# Fitting a nanobody to a helical site on a phage tail protein

A surface that mixes greasy and polar side chains poses a chemical problem: a binder has to cover the hydrocarbon without stranding charges and amides away from water. The site studied here, on a phage tail protein from Pseudoalteromonas rubra, was such a surface, made mostly of helices. The binder was a nanobody (VHH).

Target sequence, possibly one domain of the protein: MKLKKLANLKNVRIEMPIDFELGGVAFKFTALVKLVTQADIDDINKNKTSDPEIVSQLLVGWTGFTDEGEDVPYSQGVKAEMLAFPGIANRLATACLQAQYAVQEKN

Starting nanobody: QVQLQESGGGLVQPGGSLRLSCAASGDISSFYFMGWYRQSPGKQRELVATIGSFGSTFHVYSVKGRFTISRENAKNAWYLQMNSLKPEDTGVYYCHAVIRYEPGSWGQGTQVTVSS

Here is the predicted structure of the unmutated complex.
């Protein structure tokens, strides 16, 4: 990496609001999405990466996630449980990819 | 491969409105999201708004409250309703679709000019 400041982008987490319902069950939280390069996105397409795998690569945290009033900390176990449902996996993969193209102008 | 065509651009006075359309040819049943971008003279192409395949929307701060991205239900078309237009909104507007397993697709652009 010839431009060393680019290494600091590895620490960037894009905040992406999640608010959807699947089968009457609501999922509302703020996703923390890893920033990646166009080459990484091209590899996702080239490798025909599945929705659960896209989420596994790009979703690296969340905040504000509750279950019956209790906070649900980010964990690989909870993430894996959600990704077992194709409808959830597709929505989260969409959000992770959409986040890559969301440009933050203020702050 | 999906092809996109923008329309609805034109010359309008400050404070005016335009509605841009993006029509897709081909199968978009597997798209992740669509976005509107714009390029002003001498500047790089910038995001304006996106809409996900499940209806989630994002608008950049400079257009929030003035522009609305939407999708026509059961159609291969997306829209950008632009209200309260300002001279700084002048540029070529492009639609962009990100589709499962494919490189993203871009339209050819439609010119929007806001001038008194």
């Amino acid at each position: 990496m010839k431009l060393k400041k680019l290494a600091n982008l590895k620490n960037v987490r894009i905040e992406m609001p999640i608010d959807f319902e699947l089968g009457g069950v609501a999922f509302k939280f703020t996703a923390l999405v890893k920033l990646v390069t166009q080459a990484d996105i091209d590899d996702i397409n080239k490798n025909k990466t599945s929705d659960p795998e896209i989420v596994s690569q790009l979703l690296v945290g969340w905040t504000g996630f509750t279950d019956e009033g209790e906070d649900v900390p980010y964990s690989q176990g909870v993430k894996a449980e959600m990704l077992a449902f194709p409808g959830i996996a597709n929505r989260l993969a969409t959000a992770c990819l959409q986040a890559q193209y969301a440009v933050q102008e203020k702050n | 491969q999906v092809q996109l065509q923008e329309s609805g651009g034109g010359l309008v006075q400050p404070g005016g409105s335009l509605r841009l359309s993006c029509a897709a040819s081909g199968d978009i049943s597997s798209f992740y999201f669509m976005g509107w971008y714009r390029q002003s003279p001498g500047k790089q192409r910038e995001l304006v708004a996106t809409i996900g395949s499940f209806g989630s929307t994002f608008h950049v701060y400079s257009v929030k409250g003035r522009f609305t991205i939407s999708r026509e239900n059961a159609k291969n078309a997306w829209y950008l309703q632009m209200n309260s237009l300002k001279p700084e909104d002048t540029g070529v507007y492009y639609c962009h679709a990100v589709i499962r397993y494919e490189p993203g697709s871009w339209g050819q652009g439609t010119q929007v000019t806001v001038s008194s």

All structures were computed, and every verdict on binding came from a prediction rather than a measurement. Each variant was made from the incumbent, the best design up to that point, and compared with it. Residues were numbered sequentially along each chain, not by an antibody scheme.

## Contacts across the three binding loops

The first variant changed binder Phe33 to Trp in CDR1, where the phenyl ring lay against target Leu97, Gln98 and Tyr101. The substitution left the predicted hold on the target looser than that of the starting design. No reliable pose emerged, and the larger indole may have been too bulky for the space.

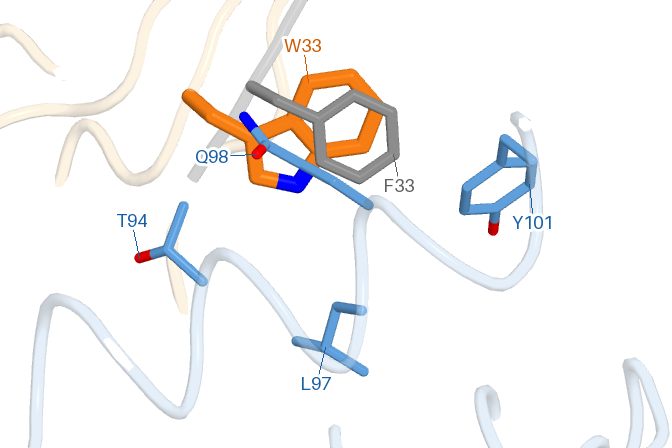
Binder Phe33 to Trp, with the old side chain gray, the new one orange, and target Thr94, Leu97, Gln98 and Tyr101 blue. These views use one predicted model apiece and draw its polar contacts as dashes; the text counts only contacts that most of the models share.

In CDR2, binder Phe58 rested on target Ala102. With Phe58 to Leu in place, predicted binding stayed about level, and the substitution was not kept. Leucine reached target Met16 and Glu105 as well as Ala102, apparently trading one set of contacts for another of similar worth.

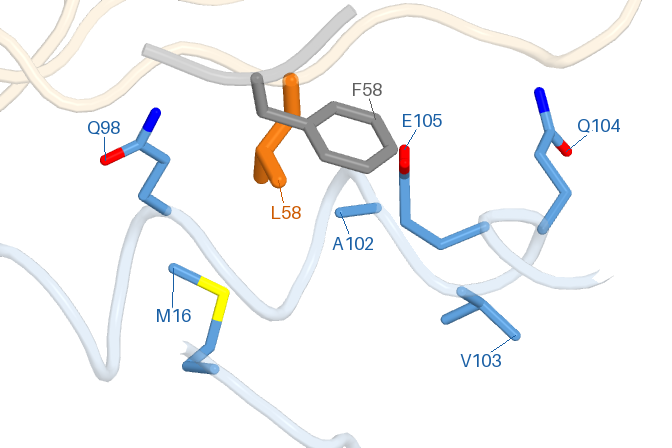
Binder Phe58 to Leu, with target Met16, Gln98, Ala102 and Glu105.

Changing binder Glu102 to Arg reversed the charge of a CDR3 residue whose backbone hydrogen-bonded to target Asn45. Modelled binding came out weaker than for the incumbent. The variant could not be placed with confidence, which suggested that the side chain mattered even though the contact ran through the main chain.

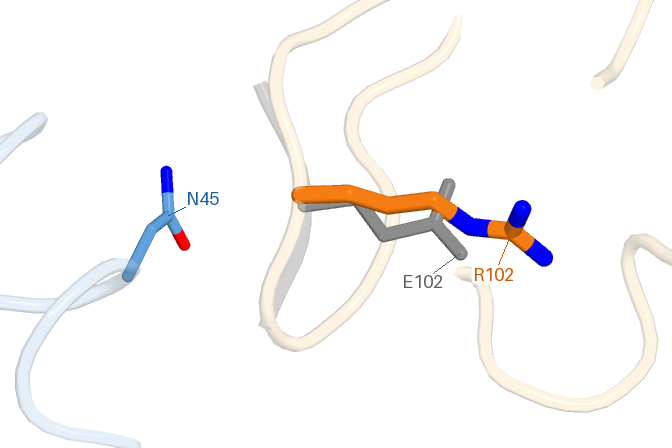
Binder Glu102 to Arg, beside target Asn45.

Binder Ile51 in CDR2 only grazed target Gln98. When Ile51 to Leu was made, predicted affinity was roughly preserved, and the starting design remained the incumbent. Leucine grazed the same residue, so the two isomers seemed about equally suited to this marginal position, although the backbone hydrogen bond from binder Glu102 to target Asn45 was lost.

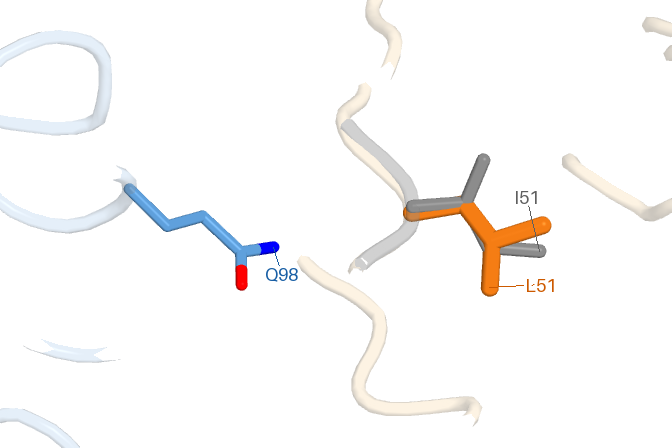
Binder Ile51 to Leu, beside target Gln98.

Another variant changed binder Arg100 to Leu in CDR3, where arginine formed a salt bridge with target Asp51. Computed binding suffered badly. No dependable pose was found, probably because a hydrocarbon side chain offered the carboxylate neither a countercharge nor a hydrogen bond.

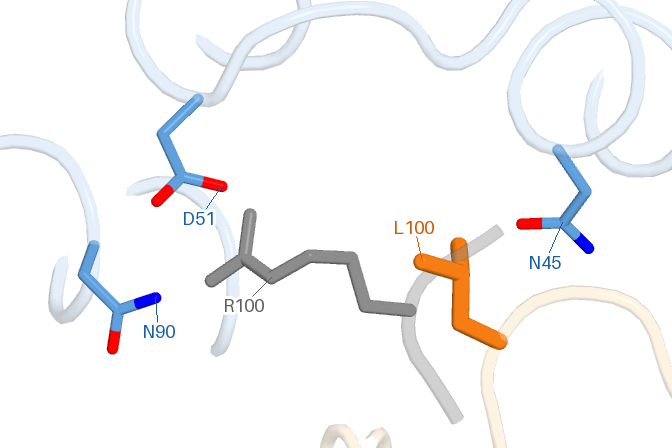
Binder Arg100 to Leu, with target Asn45, Asp51 and Asn90.

## CDR2 and the helix around target Thr94

Binder Gly52 made only glancing contact with target Thr94 and Gln98. Predicted binding by the Gly52 to Phe variant surpassed that of the incumbent, and the substitution was carried forward. The new ring packed against both residues, which lay about one helical turn apart, and plausibly filled space that glycine had left empty. The pose also shifted, costing the contacts of binder Phe54 with target Asn90 and binder Phe58 with target Ala102, along with the hydrogen bond from binder Ser56 to target Gln98. The new fit apparently outweighed those losses.

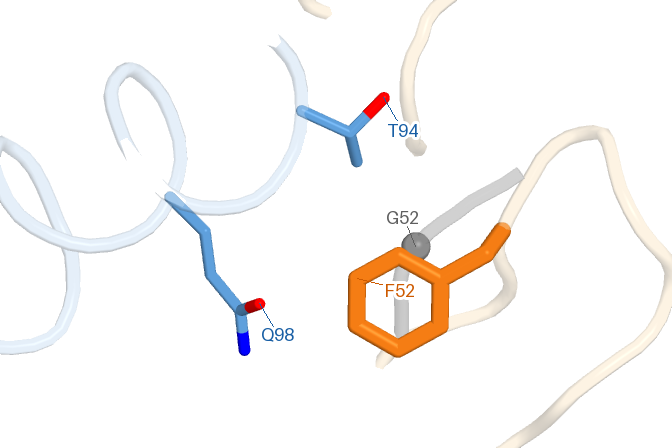
Binder Gly52 to Phe, with target Thr94 and Gln98.

In this incumbent, binder Phe54 lay against target Arg91 and Thr94. Changing Phe54 to Thr left the modelled hold far looser. The variant had no trustworthy pose, and a short, branched side chain probably could not cover the surface that the ring had.

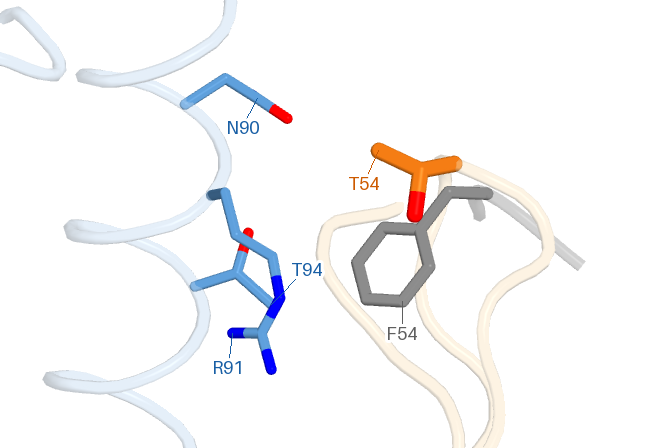
Binder Phe54 to Thr, with target Asn90, Arg91 and Thr94.

Binder Phe54 to Gly replaced the same ring on target Arg91 and Thr94 with no side chain at all. With glycine in place, predicted binding fell steeply. The placement of the nanobody became uncertain, consistent with lost packing and perhaps a floppier loop.

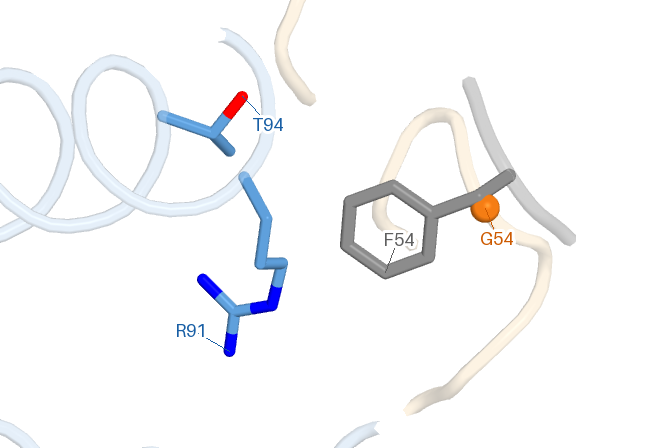
Binder Phe54 to Gly, with target Arg91 and Thr94.

Binder Phe54 to Lys put a long, charged side chain where the ring had met target Arg91 and Thr94. Computed binding came out much weaker than for the incumbent, again without a reliable pose. Repulsion from the target arginine may have contributed, but the simplest explanation for threonine, glycine and lysine together was that each lacked a broad, flat, nonpolar face.

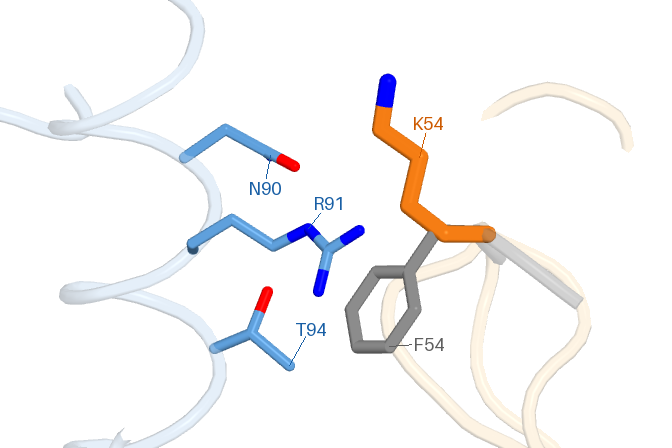
Binder Phe54 to Lys, with the variant laid onto the earlier design's pose near target Asn90, Arg91 and Thr94.

## The aromatic pair in CDR1

Binder Tyr32 hydrogen-bonded to target Asp51 and leaned on target Thr94 and Leu97. When Tyr32 to Phe was made, predicted affinity dropped sharply, and the complex could not be modelled with confidence. Because the two residues differed only by a hydroxyl, the loss of its bond to the aspartate was the likely cause.

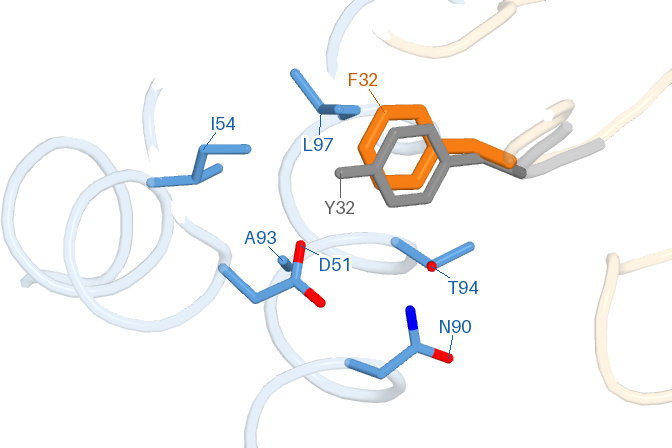
Binder Tyr32 to Phe, with target Asp51, Ile54, Asn90, Ala93, Thr94 and Leu97.

At the neighboring position, binder Phe33 to Thr replaced the ring that met target Leu97, Gln98 and Tyr101. Modelled binding suffered severely, and no convincing pose emerged. Since tryptophan had also fared worse, the position seemed to call for a nonpolar side chain close to phenylalanine in size.

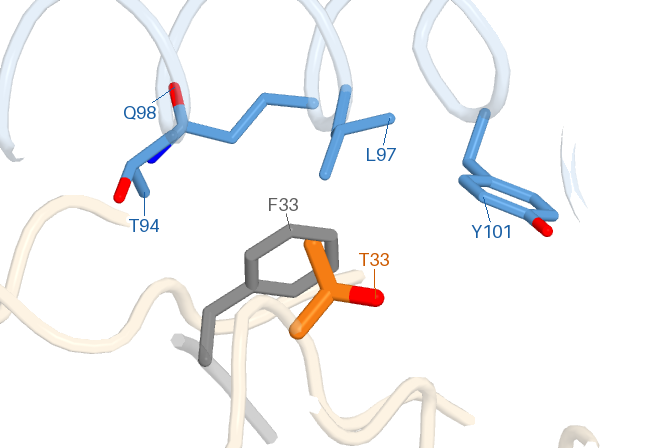
Binder Phe33 to Thr, with target Thr94, Leu97, Gln98 and Tyr101.

## CDR3 and the edge of CDR2

Binder Pro103 in CDR3 just brushed target Asn45. Predicted binding by the Pro103 to Leu variant exceeded that of the incumbent, which it replaced. Leucine packed against target Ile41, Ile44, Asn45 and Leu97, and its backbone hydrogen-bonded to Asn45. Elsewhere, binder Tyr32 gained packing against target Asp51, and binder Val98 against target Leu97. The gain probably came from seating an aliphatic side chain among others of its kind. Replacing proline also freed a backbone NH and eased a constraint on the loop, effects that this variant could not separate from the packing.

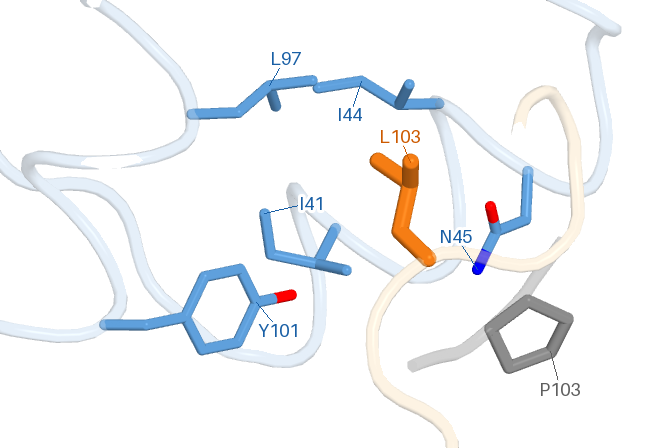
Binder Pro103 to Leu, with the old binder laid onto the new pose near target Ile41, Ile44, Asn45, Leu97 and Tyr101.

Binder Phe58 to Leu was then tried in the design carrying Phe52 and Leu103, where Phe58 only skimmed target Glu105. The substitution left the predicted hold tighter, and this variant became the incumbent. Leucine made only faint contact with target Gln98, so direct contacts did not explain the gain. The same substitution had been neutral in the starting design, which suggested that its value depended on the intervening changes.

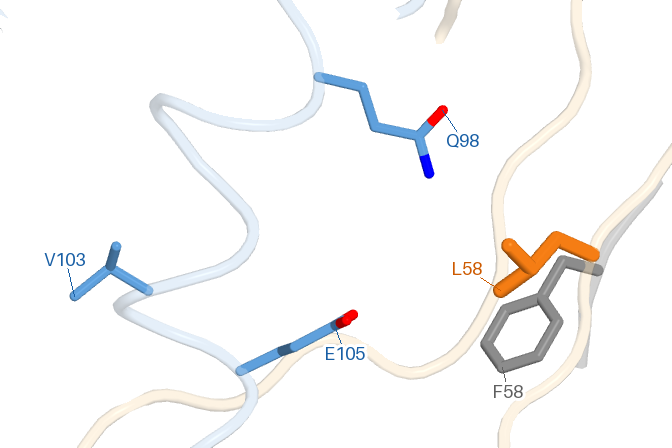
Binder Phe58 to Leu, with target Gln98, Val103 and Glu105.

Binder Glu102 still hydrogen-bonded through its backbone to target Asn45. With Glu102 to Gly in place, computed binding fell a long way. That bond survived, but the pose shifted, and packing was lost between binder Tyr32 and target Asp51, binder Val98 and target Leu97, and binder Leu103 and target Ile41. Glutamate may have helped to position CDR3 in a way that neither flexible glycine nor oppositely charged arginine could.

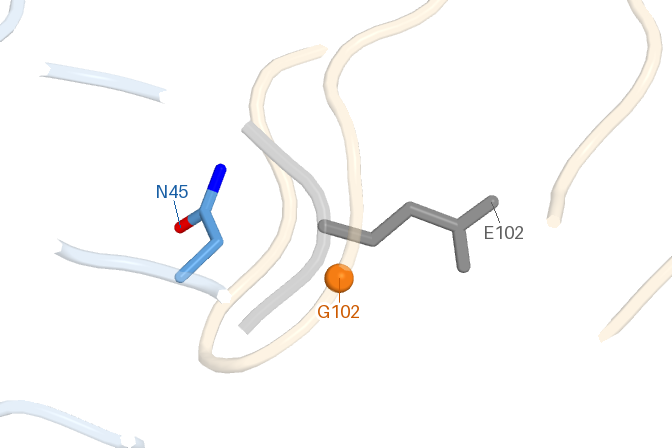
Binder Glu102 to Gly, beside target Asn45.

## Around target Asp51, Asn90 and Lys48

Binder Tyr32 now lay against target Asp51 and Leu97 while hydrogen-bonding to the aspartate. With Tyr32 to His, predicted binding came out far weaker than for the incumbent, and the pose was unreliable. Histidine could in principle donate a hydrogen bond, but its reach was shorter. Taken with the phenylalanine result, this pointed to a need for a donor held at the full length of tyrosine.

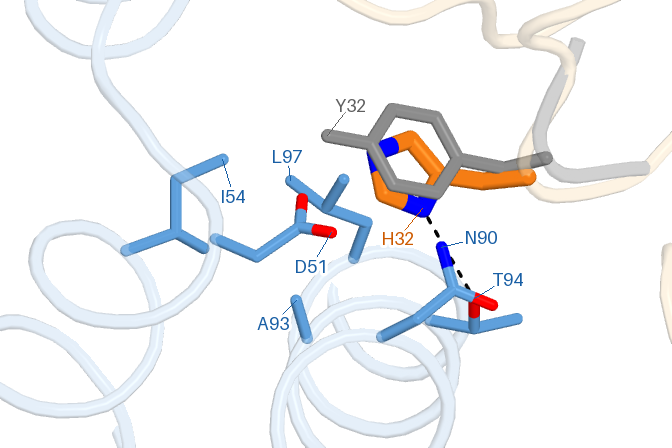
Binder Tyr32 to His, with target Asp51, Ile54, Asn90, Ala93, Thr94 and Leu97.

Target Asp51 also retained its salt bridge with binder Arg100. When Arg100 to Gly was made, modelled affinity dropped heavily, and the nanobody found no well-defined placement. Leucine and glycine differed greatly in size yet fared alike here, making the missing charge pair the likely common cause.

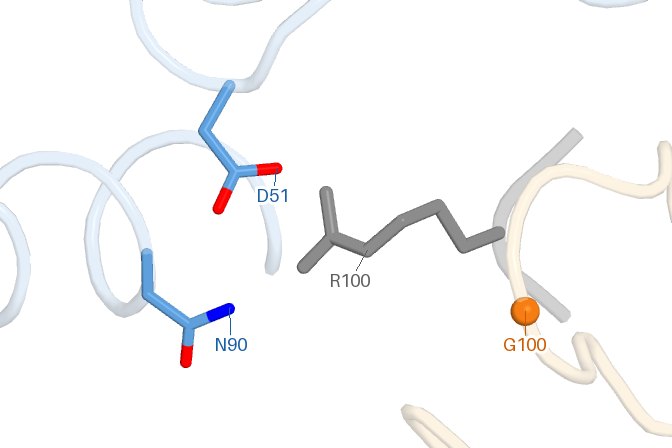
Binder Arg100 to Gly, with the variant laid onto the earlier design's pose near target Asp51 and Asn90.

In CDR2, binder Ser53 to Arg changed a residue that scarcely reached target Asn90. Predicted binding suffered greatly. Arginine made similarly slight contact, and binder Phe54 even regained its packing against target Asn90, so the contacts did not account for the result. One possibility was that a bulky positive group was poorly tolerated near target Arg91.

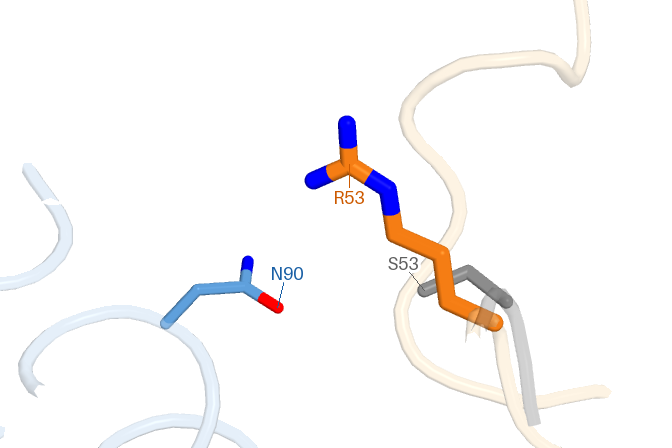
Binder Ser53 to Arg, beside target Asn90.

Binder Tyr101 in CDR3 rested against Lys48 in a loop of the target. Computed binding by the Tyr101 to Ala variant trailed that of the incumbent by a wide margin. Alanine still touched the lysine, but a methyl group presumably could not match an aromatic ring in covering that long side chain or attracting its positive charge.

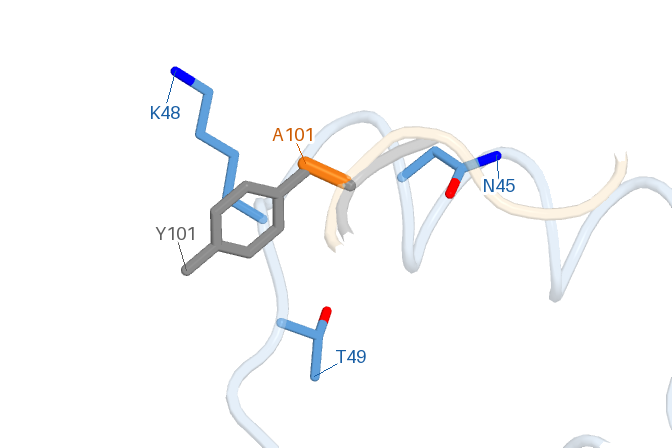
Binder Tyr101 to Ala, with target Asn45, Lys48 and Thr49.

## The whole interface

The best design carried Gly52 to Phe, Phe58 to Leu and Pro103 to Leu. Its predicted binding was far better than that of the starting nanobody, and its interface was modelled with confidence.

Final nanobody: QVQLQESGGGLVQPGGSLRLSCAASGDISSFYFMGWYRQSPGKQRELVATIFSFGSTLHVYSVKGRFTISRENAKNAWYLQMNSLKPEDTGVYYCHAVIRYELGSWGQGTQVTVSS

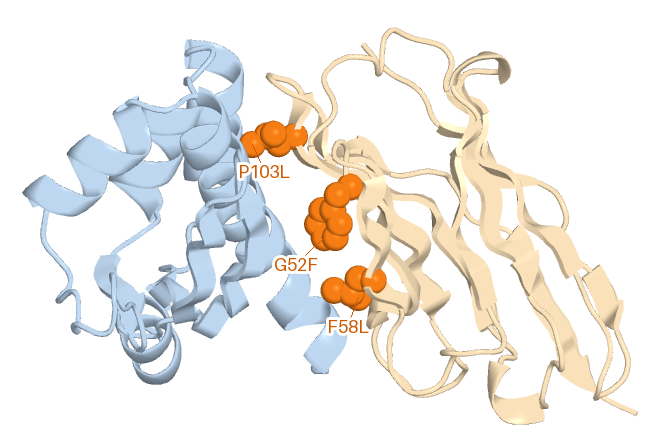
The whole final complex, with the target pale blue, the binder pale orange, and the side chains that differ from the start as orange spheres.

The predictions favored a binder that gave target Asp51 both a tyrosine hydroxyl from binder position 32 and an arginine from position 100, with nonpolar packing alongside. Phenylalanines at binder positions 33, 52 and 54 covered the helix bearing target Arg91, Thr94, Leu97 and Gln98, while leucine at binder position 103 suited the aliphatic patch of target Ile41, Ile44 and Leu97. Binder His96 and Val98 met target Tyr101, though neither was varied.

The predictions also favored tyrosine at binder position 101 against target Lys48, glutamate at position 102 and, once Phe52 and Leu103 were present, leucine at position 58. The changes to avoid in the binder were replacing either partner of target Asp51, removing the rings at positions 33, 54 or 101, enlarging Phe33 to Trp, and placing arginine at position 53 or either arginine or glycine at position 102.